The starting design is an 86-residue minibinder directed at a response regulator transcription factor from Methylomicrobium lacus, or possibly one domain of it.

Target sequence: MDNECIVFLVDDNEVIRDSLSLSLRLAGFTIETYASGPDFLNAYGEYRPGCLLIDLHMPRMNGLEVQQELNRRNIQMPIIFMTGYGTAQDATASLKAGAVDFLIKPISGSILYARIHDALSQVCPTHTVPARRLQRK

Starting binder sequence: SSSRYNFSPEVEEVVKELFKLLKKAVEEGEIDEEGAIRKAEELKKYKNEDAIEIVLDILRVISHYSSNEELKKLIRKLAKILREAQ

Modelled complex:
Amino acid sequence: MDNECIVFLVDDNEVIRDSLSLSLRLAGFTIETYASGPDFLNAYGEYRPGCLLIDLHMPRMNGLEVQQELNRRNIQMPIIFMTGYGTAQDATASLKAGAVDFLIKPISGSILYARIHDALSQVCPTHTVPARRLQRK
Amino acid sequence: SSSRYNFSPEVEEVVKELFKLLKKAVEEGEIDEEGAIRKAEELKKYKNEDAIEIVLDILRVISHYSSNEELKKLIRKLAKILREAQ
């Protein structure tokens, strides 16, 4: 069984979720998508190495609250926040809680892929980047 | 308290329909050129820069990774239409 690292995408906006999911799959990432923080947290059971790509501003449970719950569970996962609307205070809070990155939407695909590769390399020694070597066409 | 994106329901619907057509082309090889062009022209009329940029990004990704020349040709047509709104 491949010990493949997963990109967990959490965003309540269906357009953003669908477009990023398609983009990341085409780039060679293994991805799971969730429309809400509670859905992600309920589905995340046993340890599965990966990184969390999560929208900061969501109804009912925002991305910082998801980060806090993961911290409470002692789950060590790189977290990249995405936001269409963020403040220095939001960025500071996320970094103090252990987020590895904070990105403003819309995010260029090349920037996003590089940040995900960096995050995965921190937790996934078997992570490969085959699509990167084939991107020049 | 929602994200910065300000997609009207009409813009969101057009983008979703266009992505549905693009997914069929990528995953099933089913290319509906006329439908995709119509949706790109509809999206252009709304002049929603965020929606257009999201679609342009996915078009670039599909063109980069696809070996399907008919799809790449369509992608170039769609990108041209949407860049006219920028």
């Amino acid at each position: 069984m491949d010990n493949e690292c997963i990109v967990f995408l959490v965003d309540d906006n269906e357009v953003i979720r669908d477009s990023l999911s398609l983009s990341l799959r085409l780039a060679g990432f293994t991805i799971e998508t969730y429309a809400s923080g509670p859905d992600f947290l309920n589905a995340y059971g046993e340890y599965r190495p990966g990184c969390l790509l999560i929208d900061l501003h969501m109804p009912r449970m925002n991305g910082l609250e998801v980060q806090q719950e993961l911290n409470r569970r002692n789950i060590q996962m790189p977290i990249i926040f995405m936001t269409g609307y963020g403040t220095a205070q939001d960025a500071t809070a996320s970094l103090k809680a252990g987020a590895v990155d904070f990105l403003i939407k819309p995010i260029s695909g090349s920037i996003l892929y590089a940040r995900i590769h960096d995050a995965l390399s921190q937790v996934c020694p078997t992570h490969t980047v085959p699509a990167r070597r084939l991107q020049r066409k | 308290s929602s994200s910065r994106y300000n997609f009207s329901p009409e813009v969101e619907e057009v983008v979703k329909e266009l992505f549905k057509l693009l997914k069929k082309a990528v995953e099933e090889g089913e290319i509906d050129e006329e439908g995709a062009i119509r949706k790109a022209e509809e999206l252009k009329k709304y002049k929603n820069e965020d929606a257009i940029e999201i679609v342009l990004d996915i078009l670039r990704v599909i063109s980069h990774y696809s070996s399907n020349e008919e799809l790449k040709k369509l992608i170039r047509k769609l990108a041209k239409i949407l860049r006219e709104a920028q």

The binder rests on the target through its N-terminal loop and its first and third helices. In the loop, Arg4 lies against target Tyr85, and Tyr5 against target Ile16, Lys105 and Pro106. From helix 1, Val15 meets the target's own Val15, Lys16 forms a salt bridge with target Glu14, and Phe19 covers target Ser19. Helix 3 lays Ile54, Ile58, Val61 and Tyr65 along target Ile16, Ser23, Leu26 and Ala27.

All structures and effects on binding described here come from computer prediction, and none has been measured. Each variant is made from the best design so far, called the template, and compared with it.

## Variant 1: His64Glu

Binder His64, in helix 3, has no steady contact with the target. With glutamate in its place, the design ranks about the same. Glu64 finds no lasting partner either, which probably explains why the added negative charge matters so little. The starting design remains the template.

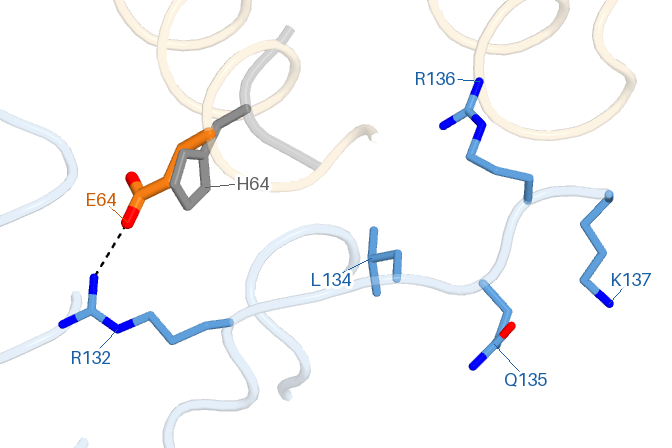
His64Glu near target Arg132, Leu134 and Arg136, with the old side chain in gray, the new one in orange and target residues in blue. The close-ups each come from a single predicted structure, whose polar contacts are dashed; a bond that most other predictions lack is treated as absent in the text.

## Variant 2: Lys23Arg

Lys23, in the binder's helix 1, only grazes target Leu22. The arginine variant ranks better. Arg23 forms a salt bridge with target Asp18, and the backbone of binder Tyr5 gains a hydrogen bond to target Asn13. Arginine keeps the positive charge but spreads it over a broad guanidinium group, which may reach the carboxylate more easily. Lys23Arg enters the template.

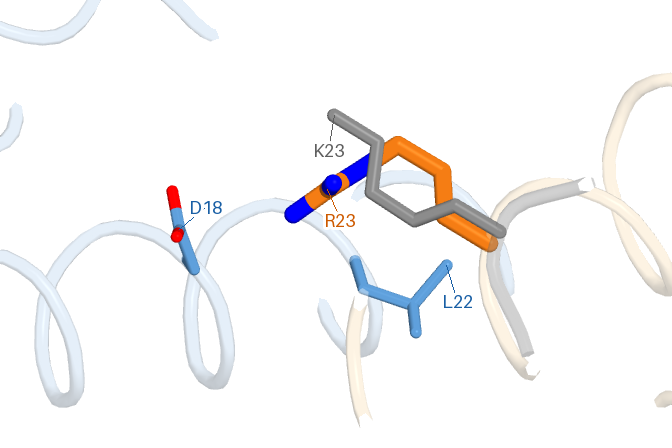
Lys23Arg with target Asp18 and Leu22.

## Variant 3: Ile58Leu

In the current template, Ile58 of helix 3 sits against target Ser19. Changing it to leucine makes the modelled interaction stronger. Leu58 contacts target Leu22, a nonpolar partner. Leucine is the same size as isoleucine but branches farther from the backbone, and that shape seems better suited to reaching this hydrophobic patch. The mutation is carried forward.

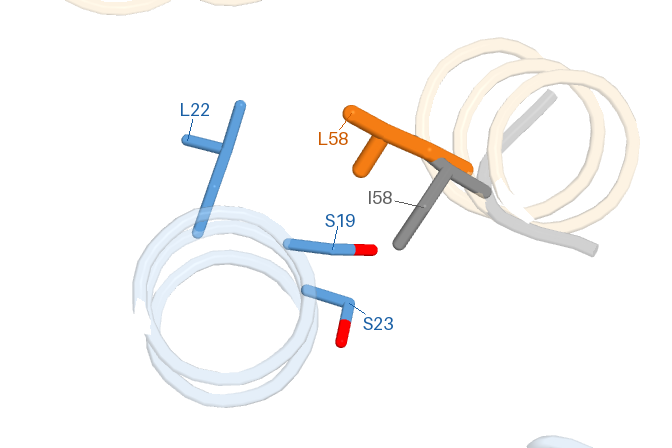
Ile58Leu with target Ser19, Leu22 and Ser23.

## Variant 4: Tyr65Phe

Binder Tyr65, at the end of helix 3, touches target Leu26, Ala27, Tyr113 and Arg133. Removing its hydroxyl gives a design that ranks lower. Phe65 keeps target Leu26 and Ala27 but exchanges the other partners for Arg132 and Leu134, while binder Arg4 gains a salt bridge with target Asp12. These shifts offer no clear explanation for the decline. Tyrosine stays.

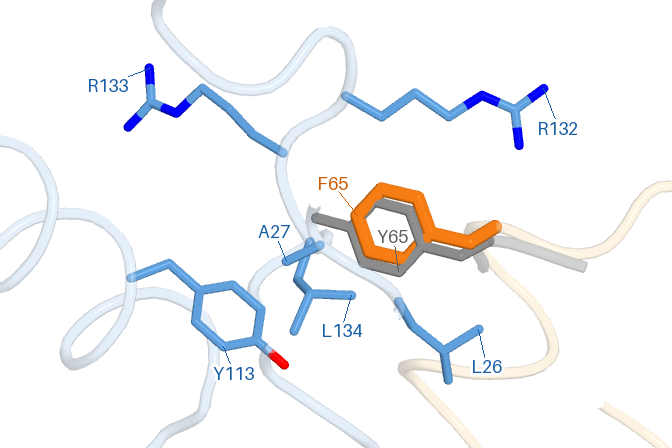
Tyr65Phe with target Leu26, Ala27, Tyr113 and Arg132 to Leu134.

## Variant 5: Ser1Leu + Lys16Arg + Tyr65Thr

The backbone of binder Ser1 hydrogen-bonds to target Asp12, Lys16 pairs with target Glu14, and Tyr65 covers the patch around target Leu26 and Ala27. The triple mutant ranks far worse, and the model can no longer place it reliably on the target. Threonine is probably too short to replace an aromatic ring, but any of the mutations could be responsible. None is kept.

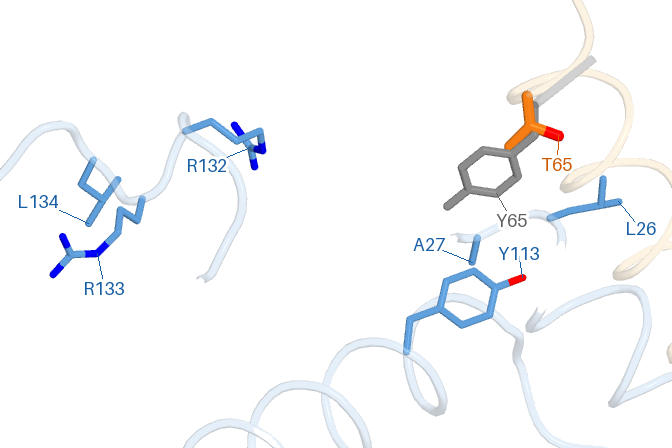
Tyr65Thr with target Leu26, Ala27, Tyr113 and Arg133.

## Variant 6: Tyr5Leu + Arg23Leu + Tyr65Phe

Binder Tyr5 lies against target Ile16 and Lys105, and Tyr65 against the Leu26 patch. Arg23, as modelled here, hydrogen-bonds to the backbone of target Asp18 while sitting near the like charge of target Arg25. This variant is predicted to bind far more weakly, with no dependable docked arrangement. Leucine can supply neither the ring at position 5 nor the side-chain hydrogen bond at 23, although the losses cannot be weighed separately. The template is unchanged.

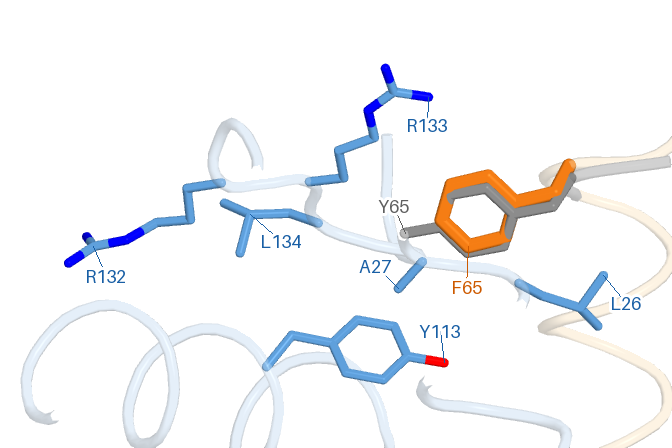
Tyr65Phe with target Leu26, Ala27, Tyr113 and Leu134.

## Variant 7: His64Glu

This mutation now meets a template in which binder His64 rests on target Arg133 and hydrogen-bonds to its backbone. The variant ranks worse. Glu64 makes no persistent contact, and the packing between binder Val15 and target Val15 disappears. Unlike in variant 1, the histidine has an interaction to lose, which likely accounts for the different result. His64 is retained.

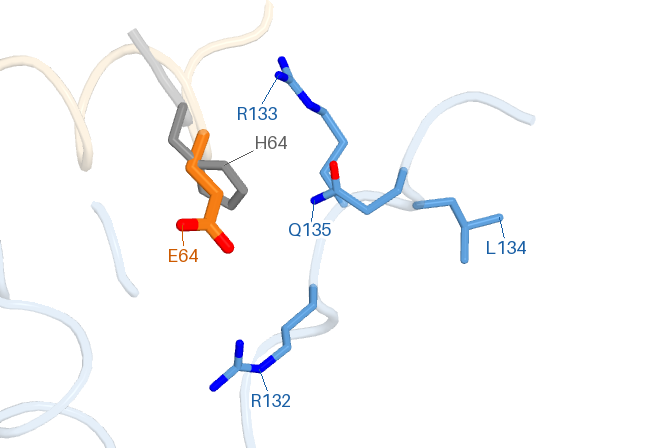
His64Glu with target Arg132 to Gln135.

## Variant 8: Arg4Pro

Arg4, in the binder's N-terminal loop, donates a hydrogen bond to the backbone of target Lys105. With proline there, the modelled interaction gets weaker. Pro4 settles against target Gly84 and Tyr85, and its backbone hydrogen-bonds to Tyr85. These contacts apparently fail to compensate for the lost bond, and proline's rigid ring may also restrict the loop. The template keeps arginine.

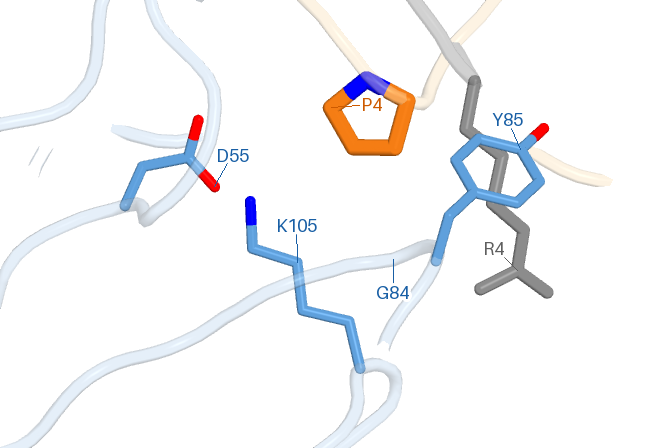
Arg4Pro, with the old binder laid onto the new pose, beside target Asp55, Gly84, Tyr85 and Lys105.

## Variant 9: Phe19Ile + Asp57Asn + Ser67Asp

Phe19, in the binder's helix 1, spans target Val15, Asp18 and Ser19. Neither Asp57 in helix 3 nor Ser67 in the following loop touches the target consistently. Together, these mutations are predicted to make binding far tighter.

Ile19 retains target Asp18 and Ser19, while Asn57 and Asp67 still lack steady partners. Elsewhere, the backbone of binder Ser1 gains a hydrogen bond to target Asp55, binder Glu27 meets target Leu22, and binder Leu58 adds target Ser19. A smaller side chain at position 19 may let the helices seat more closely, but no variant tests this mutation alone. All three join the template.

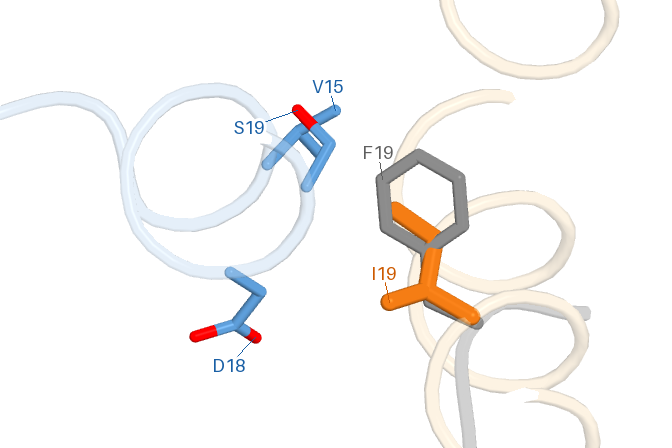
Phe19Ile with target Val15, Asp18 and Ser19.

## Variant 10: Val26Trp

Binder Val26, in helix 1, nestles against target Leu22 and Leu26. The tryptophan variant ranks lower. Trp26 touches the same leucines, but neighboring Glu27 loses its contact with target Leu22 and its salt bridge with target Arg25. Binder Leu58 shifts from target Ser19 to Ser23, and Arg4 picks up target Tyr85. The bulky indole probably displaces its surroundings at a site that valine already fills. Valine stays.

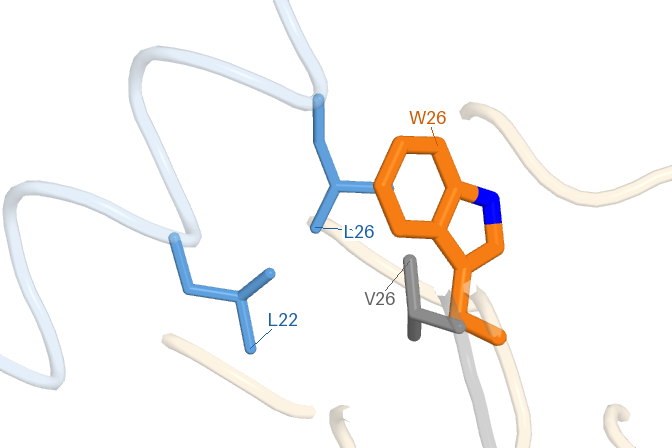
Val26Trp with target Leu22 and Leu26.

## Variant 11: Tyr5Thr

The ring of binder Tyr5 lies on target Ile16 and Lys105, and its backbone hydrogen-bonds to target Asn13. Threonine here is predicted to weaken binding. Thr5 merely brushes target Asn13 and Ile16, and binder Ser1 loses its backbone hydrogen bonds to target Asp12, Asp55 and His57. Binder Phe7 does gain a contact with target Val15. The pattern suggests that the large ring anchors the whole N-terminal loop, and Tyr5 remains in the template.

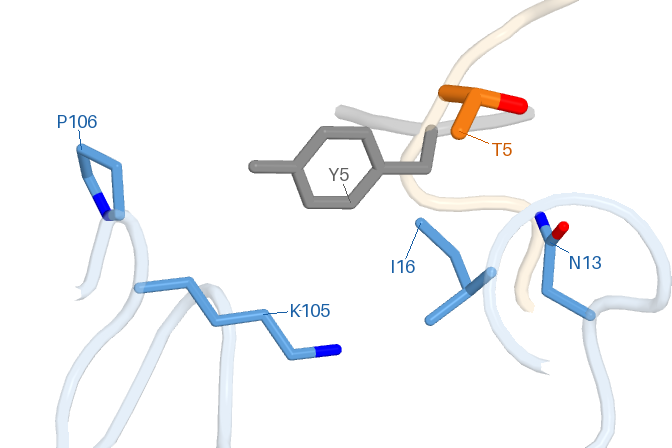
Tyr5Thr with target Asn13, Ile16, Lys105 and Pro106.

## Variant 12: Val26Trp + Ile54Ser + Tyr65Leu

Binder Val26 contacts target Leu22 and Leu26, Ile54 contacts target Val15 and Ile16, and Tyr65 contacts target Leu26 and Ala27. The combination ranks far lower, and its position on the target becomes uncertain. Val26Trp is already unfavorable alone. Placing a small polar serine against nonpolar residues and removing the ring at 65 may add to the cost, but their shares are unknown. The variant is set aside.

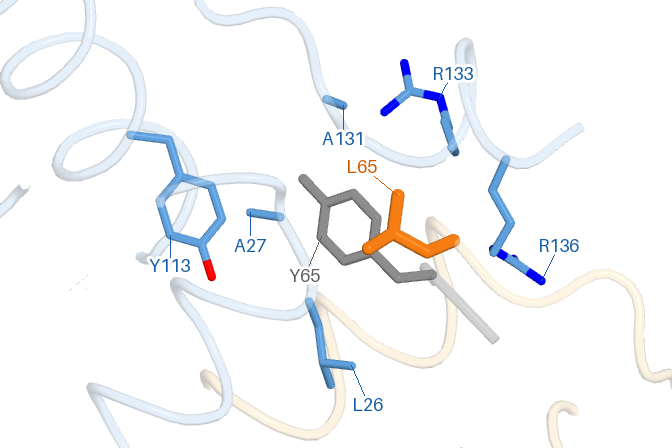
Tyr65Leu with target Leu26, Ala27, Tyr113 and Arg133.

## Variant 13: Ser3Pro + Arg4Pro + Tyr65Phe

Binder Ser3 lightly touches target Tyr85, Arg4 bonds to the backbone of target Lys105, and Tyr65 rests on target Leu26 and Ala27. The result ranks worse than the template, which is retained.

Pro3 only skims target Gly84 and Tyr85, and Pro4 only Gly84. Binder Ser1 loses its bonds to target Asp55 and His57, and binder Glu53 leaves target Pro106. On the other hand, Phe65 adds target Tyr113 and Arg133, and binder Phe7 reaches target Val15. A loosened loop is a plausible cause, consistent with variant 8, though the mutations are not separated here.

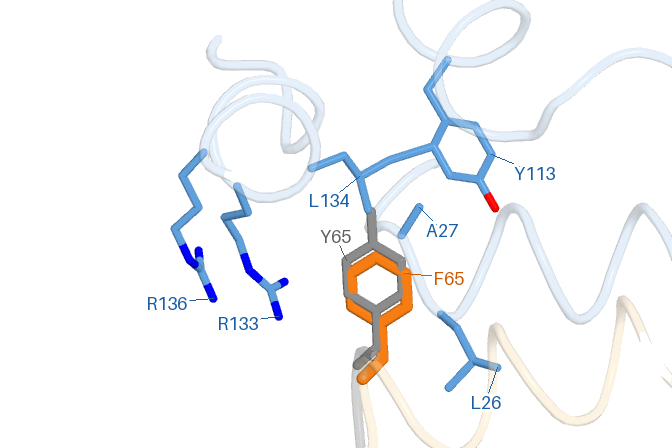
Tyr65Phe with target Leu26, Ala27, Tyr113 and Arg133.

## Variant 14: Glu12Arg

Binder Glu12, in helix 1, sits close to target Glu14, which is also negatively charged. Reversing the charge leaves the ranking essentially unchanged. Arg12 forms no salt bridge and has only a glancing contact with target Val15. The original repulsion may be mild, perhaps because water screens it. The mutation is not adopted.

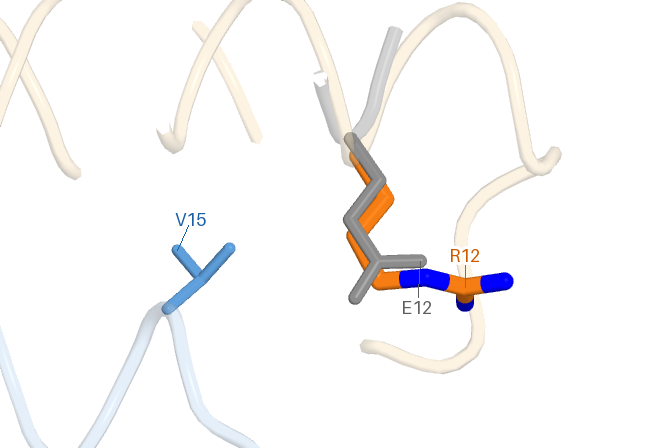
Glu12Arg with target Val15.

## Variant 15: Glu12Arg + Ile62Val + Tyr65Phe

Binder Glu12 lies near target Glu14, Ile62 in helix 3 touches target Leu26, and Tyr65 covers target Leu26 and Ala27. This variant ranks about level with the template, which stays as it is.

Arg12 again grazes target Val15, Val62 still reaches target Leu26, and Phe65 extends to target Tyr113 and Arg133. Binder Glu27 loses its contact with target Leu22. The conservative changes in helix 3 preserve its nonpolar face, though opposing effects could be cancelling. Given variant 4, the effect of phenylalanine at 65 appears to depend on the surrounding sequence.

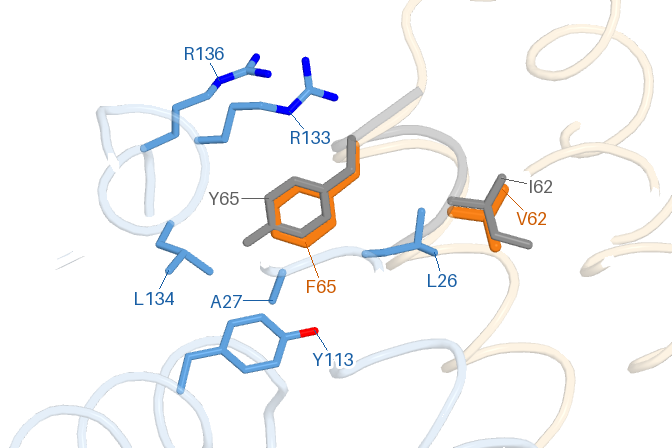
Tyr65Phe and Ile62Val with target Leu26, Ala27, Tyr113 and Arg133.

## Variant 16: His64Glu

In the present template, binder His64 leans on target Arg136 without a hydrogen bond. Glutamate makes no appreciable difference to the modelled interaction. Glu64 makes only faint contact with target Arg133 and forms no salt bridge. Across its tests, this mutation is costly only where the histidine holds a hydrogen bond, suggesting an otherwise peripheral position. His64 stays.

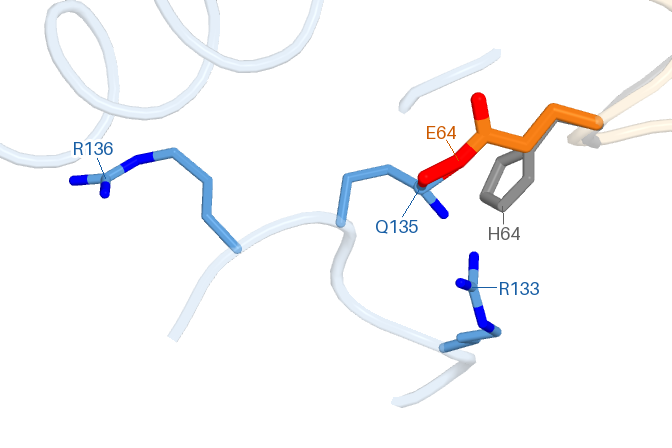
His64Glu with target Arg133, Gln135 and Arg136.

## What the target wants from a binder

The best design overall is variant 9, which carries Phe19Ile + Lys23Arg + Asp57Asn + Ile58Leu + Ser67Asp. It ranks far better than the starting design, and its interface is predicted with confidence.

Final binder sequence: SSSRYNFSPEVEEVVKELIKLLRKAVEEGEIDEEGAIRKAEELKKYKNEDAIEIVLNLLRVISHYSDNEELKKLIRKLAKILREAQ

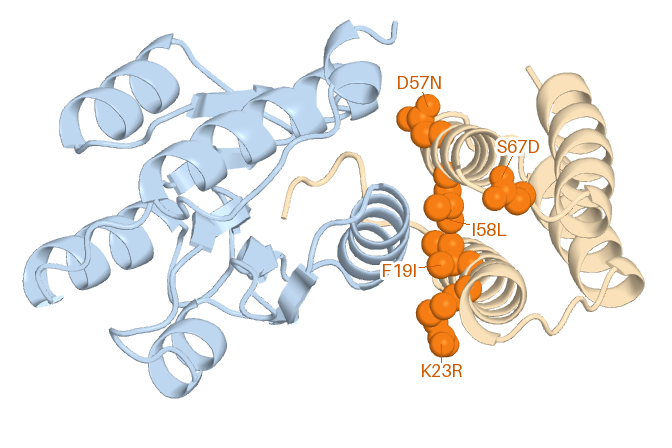
The final complex, with the target in pale blue, the binder in pale orange and side chains that differ from the start as orange spheres.

The predictions favor compact nonpolar side chains along the target helix running from Val15 to Ala27. Binder Val15 and Ile54 cover its near end, while Val26, Leu58, Val61 and Ile62 gather around target Leu22 and Leu26. Ile19 lies between them, with the caveat that its benefit is seen only alongside Asn57 and Asp67. Position 65 appears to suit an aromatic ring over target Leu26 and Ala27, with tyrosine the safer choice.

Charged binder residues border this surface, Lys16 pairing with target Glu14 and Glu27 with target Arg25. Arginine is preferred to lysine at 23, although in the final model it rests on target Leu22 and the salt bridge with Asp18 is absent. In the N-terminal loop, the predictions favor Tyr5 against target Ile16 and Lys105, a hydrogen-bond donor such as arginine at 4, and a shape that lets the Ser1 backbone reach target Asp12, Asp55 and His57.

They disfavor tryptophan at 26, proline at 4 and a small side chain at 5, and they give no predicted gain from reversing the charge at 12 or adding a negative charge at 64.